Biochemist: This site on a DUF6960 family protein mixes exposed hydrophobic side chains with polar loops and charges. How does a binder cover the greasy parts without stranding polar groups?

The target is: MSYINTWGVYQAFQGIDDDMIDIDDRMNFFGMIPNGKIFECVNAGENLTLRYGDKEFRVNPQLYKVVNEPKYKIGDKVNIISKSKIVKITDINWHIKENTPFYFVQEDGKKSTRRYYESELEKLDEL

The starting 78-residue minibinder is: QPDTPEDRRRRADLAGFLTDVMKDARDQVEAQGGYSRADIRAIVRQVVRLADEIAREGVPIDRAALEEFSDQLIEQYQ

Predicted structure:
Amino acid sequence: MSYINTWGVYQAFQGIDDDMIDIDDRMNFFGMIPNGKIFECVNAGENLTLRYGDKEFRVNPQLYKVVNEPKYKIGDKVNIISKSKIVKITDINWHIKENTPFYFVQEDGKKSTRRYYESELEKLDEL
Amino acid sequence: QPDTPEDRRRRADLAGFLTDVMKDARDQVEAQGGYSRADIRAIVRQVVRLADEIAREGVPIDRAALEEFSDQLIEQYQ
Repeated sequence: MSYINTWGVYQAFQGIDDDMIDIDDRMNFFGMIPNGKIFECVNAGENLTLRYGDKEFRVNPQLYKVVNEPKYKIGDKVNIISKSKIVKITDINWHIKENTPFYFVQEDGKKSTRRYYESELEKLDEL
Repeated sequence: QPDTPEDRRRRADLAGFLTDVMKDARDQVEAQGGYSRADIRAIVRQVVRLADEIAREGVPIDRAALEEFSDQLIEQYQ
């Protein structure tokens, strides 16, 4: 069973799961508020290497749950269909009840507080 | 234990890191609106534990601010 090239959430929500996170990554992992975020698994061995944007964390596979690959990735420039506005993806979360990714974006140099679903966004054409 | 300029810089960086984490957690809970009460409590516990680890590095922690952070998130999003 290999998790490499999968996308998932890390289920360290209840109690102390500190020993599940590599000691050198532990402070940064919990400091980035991993709850609900969708990570890319980019390496798999005894521990997984999870990537979120430009950050990587080594974690025990026990708490990693595979979800569907998000259509958009952190750093992607996309169009908000309803606004006809080009924005940059900054965060990707998993919606447990809807079983779908949702996104936060940077608008006018500032992170937006509004979540966007995949149906509200479209990839830019390369014209 | 030695108190070099590098140790003082590291402790200042940790204090700033904690401040940023508390702000980011607040912003994330407010913006997402999809967290359960249990999820919010888990986030608060994670931040409080992080603050305790930073305190063990010799960083003075504003406990009143940390308690206010916890109360705000738990009360506001229950």

Structural biologist: It approaches with two helices and their connecting loop. Every structure and effect here is computed, not measured.

Biochemist: What does S36T do?

Structural biologist: Binder Ser36, in the loop, has no stable target contact. The mutation is predicted to be neutral, so serine stays. Threonine finds no partner either.

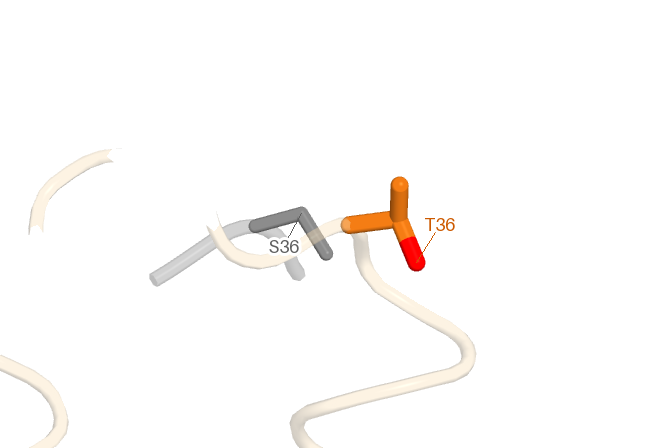
S36T, with the old side chain gray and the new orange; target residues, otherwise blue, are too distant to appear. Each close-up shows one of several predicted models, with close polar atoms joined by dashes; the text counts only contacts that most of the models share.

Biochemist: And D27Q with E53L?

Structural biologist: Binder Asp27 makes no lasting contact, while Glu53, on helix 2, lies near target Asp18. This variant is expected to be a stronger binder and becomes the working design. Leu53 rests against target Arg26, Met27 and Phe30, while Gln27 stays unengaged. Trading charge repulsion for hydrophobic contact probably helps, though neither mutation is isolated.

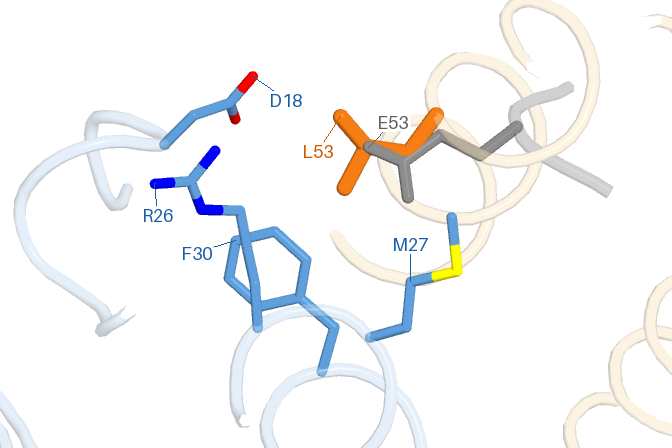
E53L with target Asp18, Arg26, Met27 and Phe30.

Biochemist: What about F17V?

Structural biologist: Phe17, on helix 1, covers target Gly31. Valine is predicted to impair binding. It loses that contact, presumably for lack of reach.

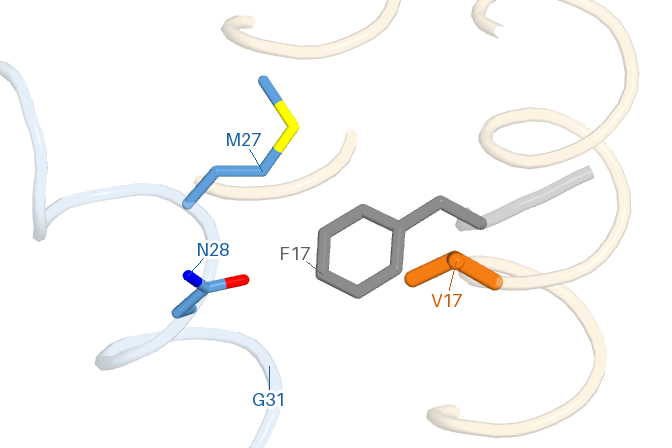
F17V with target Met27, Asn28 and Gly31.

Biochemist: And Q46L?

Structural biologist: Gln46, on helix 2, hydrogen-bonds to target Asn35. The mutation is predicted to be severely damaging. No reliable binding arrangement emerges, so blaming the lost amide is an inference.

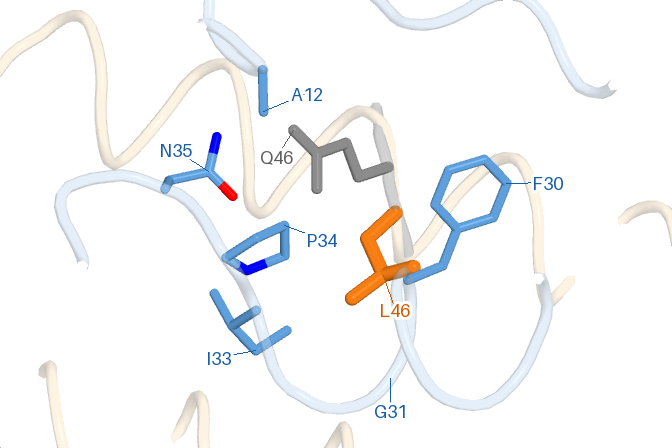
Q46L laid onto the earlier pose, with target Phe30, Ile33 and Asn35.

Biochemist: How about F17W with Q28H?

Structural biologist: Phe17 touches target Gly31; Gln28, also on helix 1, meets target Ile33 and hydrogen-bonds to Lys37. The pair is predicted to improve binding and is carried forward. Trp17 spans target Met27, Asn28 and Gly31, while His28 keeps target Ile33 and bonds to the Asn35 backbone. Either the broader ring or the new hydrogen bond could be responsible.

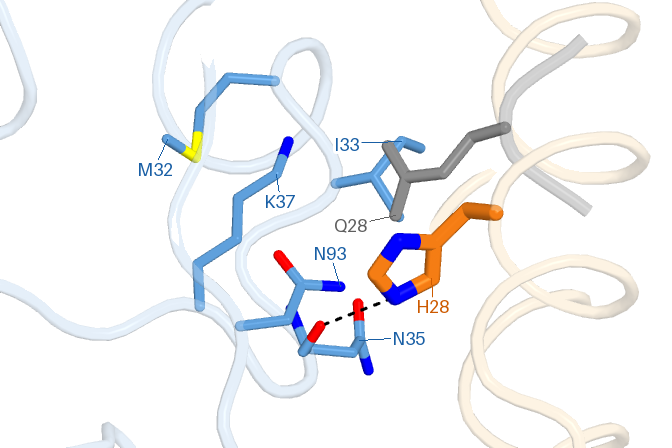
Q28H with target Ile33, Asn35 and Lys37.

Biochemist: What do A31G and Y35H do?

Structural biologist: Binder Ala31 touches target Phe104, and its backbone bonds to target Arg115. Binder Tyr35 hydrogen-bonds to the target's Asn35 backbone. This variant is expected to be a weaker binder. Gly31 only grazes the target and His35 has no settled contact, so either loss may matter.

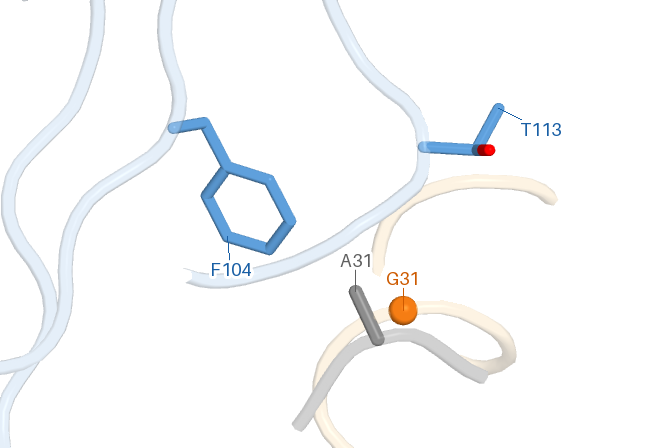
A31G with target Phe104 and Thr113.

Biochemist: And Y35L with Q46R?

Structural biologist: Both original residues bond to target Asn35, and Gln46 also touches target Phe30. The combination is predicted to impair binding greatly. Arg46 forms salt bridges with target Asp17 and Asp18, but Leu35 disengages and binder Trp17 loses contacts. The new charge pairs apparently cannot compensate.

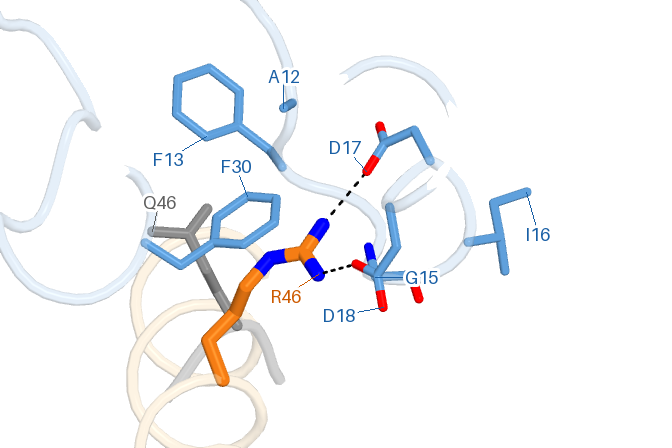
Q46R with target Gly15, Asp17, Asp18 and Phe30.

Biochemist: What about R45M with V47A?

Structural biologist: On helix 2, Arg45 has no regular partner and Val47 just brushes target Ile33. The variant is expected to be a much weaker binder. It cannot be placed confidently, and the old contacts don't explain why. Valine may support the binder's own fold.

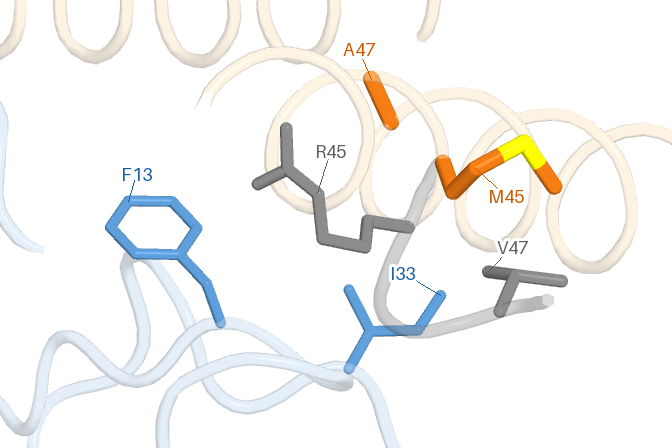
R45M and V47A with target Phe13 and Ile33.

Biochemist: And V21T?

Structural biologist: Val21, on helix 1, sits against target Gly31. The mutation is predicted to be damaging. Threonine is similar in shape and keeps the contact, which suggests a cost for burying its hydroxyl.

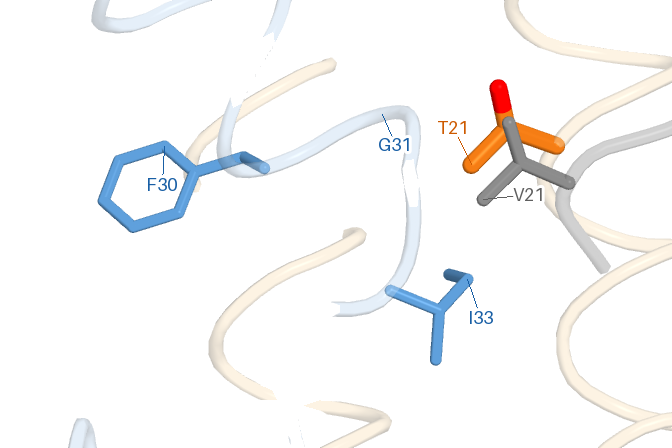
V21T with target Phe30, Gly31 and Ile33.

Biochemist: How do A42F and Q46M fare?

Structural biologist: Ala42, on helix 2, touches target Phe13, while Gln46 engages target Phe30 and Asn35. Together they are predicted to be highly damaging. Phe42 reaches target Ala12, Phe13 and Ile16, and Met46 meets target Phe30, Ile33 and Pro34. The extra hydrophobic contact may not repay the lost hydrogen bond.

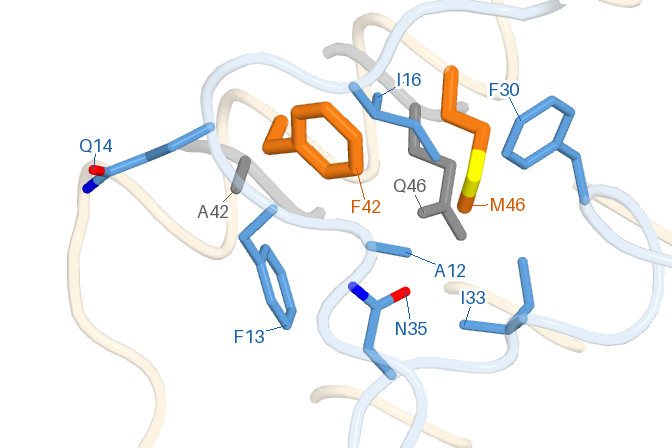
A42F and Q46M with target Phe13, Ile16, Phe30 and Asn35.

Biochemist: And A42W with Q46M?

Structural biologist: Starting from those same contacts, this pair is predicted to impair binding, though less severely. Trp42 lies against target Phe13 and Ile16, and Met46 against target Phe30 and Pro34. The ring at 42 seems to matter, but both variants lack the amide at 46.

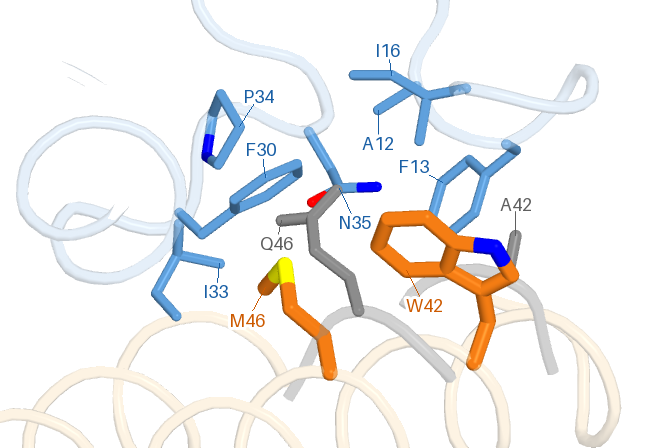
A42W and Q46M with target Phe13, Ile16, Phe30 and Pro34.

Biochemist: What does Y35F do?

Structural biologist: The binder's loop tyrosine bonds to the backbone of target Asn35. Removing its hydroxyl is predicted to be advantageous, and Phe35 joins the working design. The ring settles against target Asn35 and Gly36. Histidine and leucine made no lasting contact in their paired variants, so a hydrophobic aromatic face may fit best.

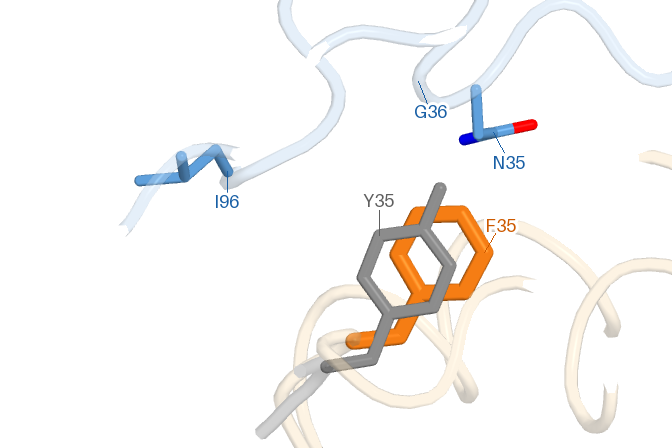
Y35F with target Asn35, Gly36 and Ile96.

Biochemist: And A25L?

Structural biologist: Ala25, on helix 1, faces target Ile33. This variant is expected to be a far weaker binder. Leucine keeps that contact, but binder Gln46 loses its hydrogen bond, and binder Trp17 and Leu53 lose some packing. The added bulk probably wedges the surfaces apart.

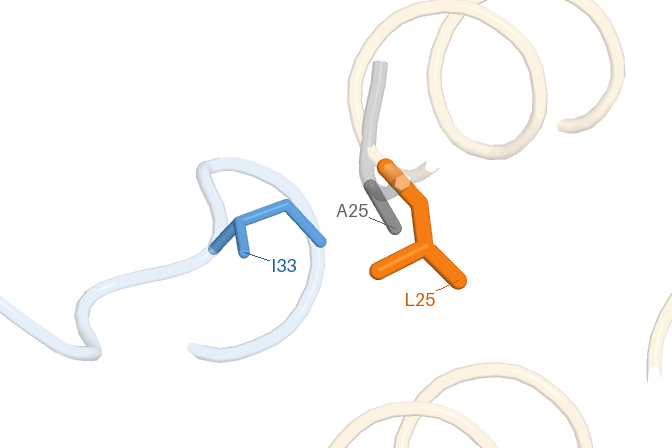
A25L with target Ile33.

Biochemist: What about Q32D?

Structural biologist: Gln32, on helix 1, touches target Phe102, and its backbone bonds to target Arg115. Aspartate is predicted to impair binding. Both contacts persist, so they don't explain it; stripping water from a carboxylate beside an aromatic ring may be costly.

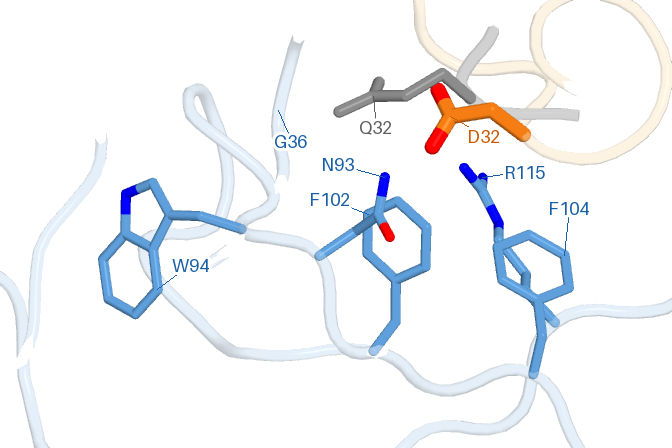
Q32D with target Phe102, Phe104 and Arg115.

Biochemist: And W17Y with H28E?

Structural biologist: Trp17 covers target Met27, Asn28 and Gly31, while His28 engages target Ile33, Asn35 and Lys37. The pair is predicted to be strongly damaging. Tyr17 trades that packing for a bond to the target's Met27 backbone. Glu28 forms salt bridges with target Lys37 and Lys111, but loses the Asn35 bond and approaches target Asp91. Lost packing and charge repulsion could both contribute.

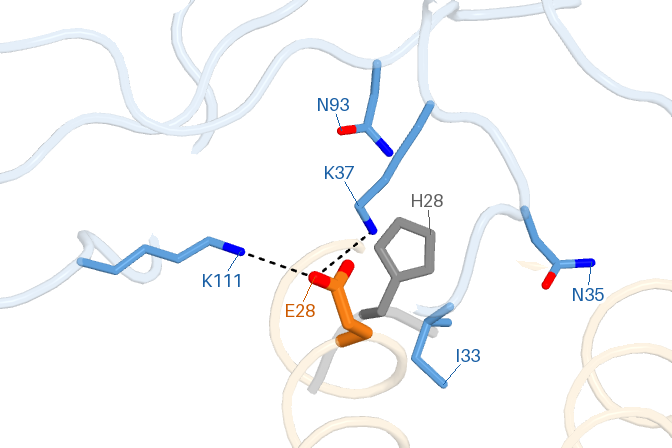
H28E with target Ile33, Asn35, Lys37 and Lys111.

Biochemist: How about R10K?

Structural biologist: Arg10, on helix 1, has no consistent target partner. Lysine is predicted to be tolerated without gain, so arginine stays. The new side chain keeps the charge and is equally unengaged.

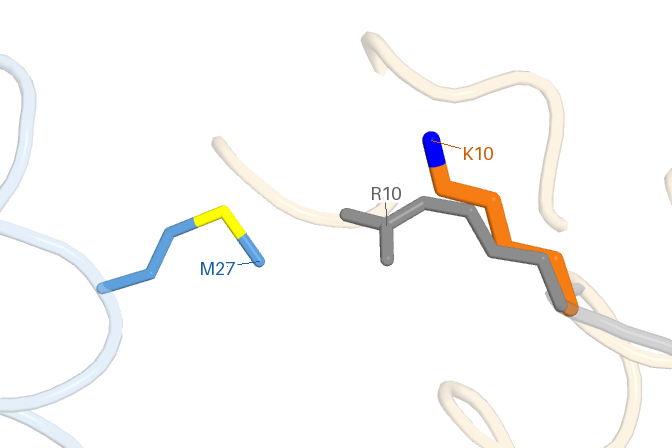
R10K with target Met27.

Biochemist: And D39I with R49Q?

Structural biologist: On helix 2, Asp39 skims target Phe13, while Arg49 pairs with target Asp18 and touches Phe30. Predicted binding is essentially unchanged, and neither mutation is kept. Ile39 meets target Phe13 and Asn35, and Gln49 bonds to the target's Ile16 backbone. Binder Gln46 switches its hydrogen bonding from target Asn35 to the Ala12 and Gln14 backbones. Gains and losses seem to cancel.

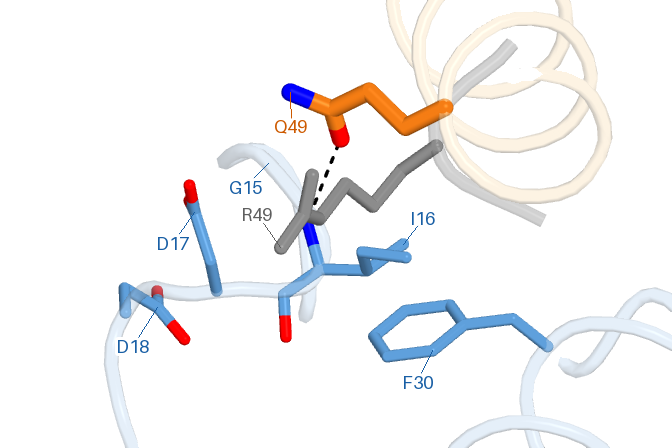
R49Q with target Gly15, Ile16, Asp18 and Phe30.

Biochemist: What do A25S and Q46M do?

Structural biologist: Ala25 contacts target Ile33; Gln46 touches target Ile16 and Phe30 and bonds to Asn35. The variant is expected to be a weaker binder. Ser25 scarcely reaches its partner, and Met46 lies against target Ala12, Phe30 and Pro34 without the hydrogen bond. That again suggests a need for the amide, though methionine is never tried alone.

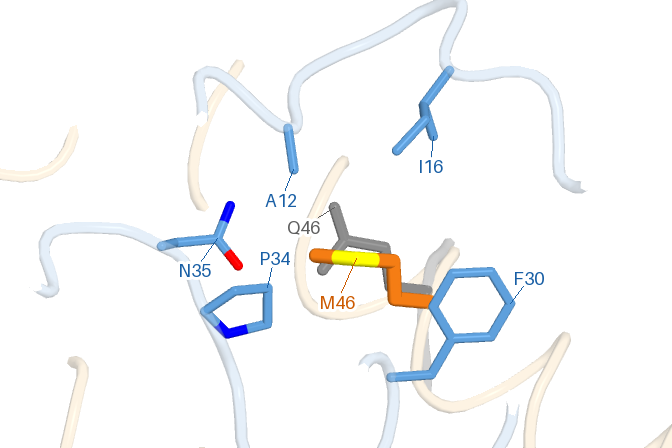
Q46M with target Ala12, Phe30, Pro34 and Asn35.

Biochemist: And R10M with V21I?

Structural biologist: Binder Arg10 is unengaged, and Val21 rests on target Gly31. These mutations are predicted to impair binding sharply. The binder shifts: Met10 grazes target Arg114, Ile21 loses its contact, and binder Trp17 and Gln46 give up interactions. Isoleucine may be too large here, but its effect is not isolated.

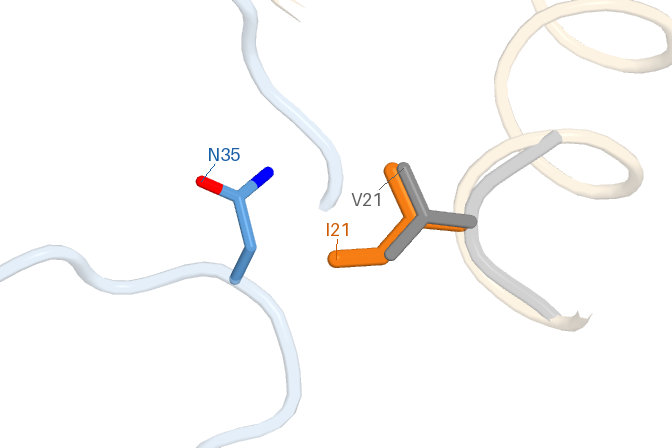
V21I with target Asn35, the old binder laid onto the new pose.

Biochemist: Which design comes out best?

Structural biologist: The one carrying F17W, D27Q, Q28H, Y35F and E53L. It is expected to be a much stronger binder than the start, with a confidently modelled interface.

Its sequence is: QPDTPEDRRRRADLAGWLTDVMKDARQHVEAQGGFSRADIRAIVRQVVRLADLIAREGVPIDRAALEEFSDQLIEQYQ

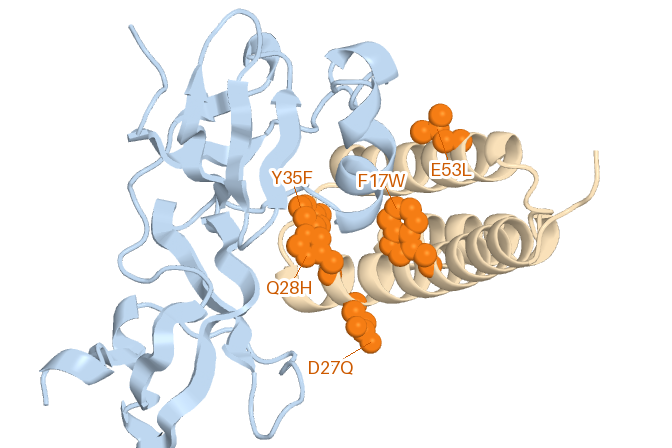
The final complex, target pale blue and binder pale orange, with mutated side chains as orange spheres.

Biochemist: So what does this target want?

Structural biologist: The predictions favor close packing along the target from Arg26 to Lys37, with well-placed hydrogen bonds. On the binder, that means a broad aromatic at 17, leucines at 50 and 53 over target Met27, and phenylalanine at 35. Val21 and Ala25 suit the snug spots against target Gly31 and Ile33, while Ala31 and Gln32 meet target Phe104 and Phe102. His28 and Gln46 supply hydrogen bonds to target Asn35, and every variant replacing Gln46 is predicted to bind more weakly.

The predictions argue against shrinking position 17, adding bulk or polarity at 21 and 25, and placing acids at 32 or, less certainly, 28 and 53. They also disfavor trading the amide at 46 for extra salt bridges or hydrophobic contact.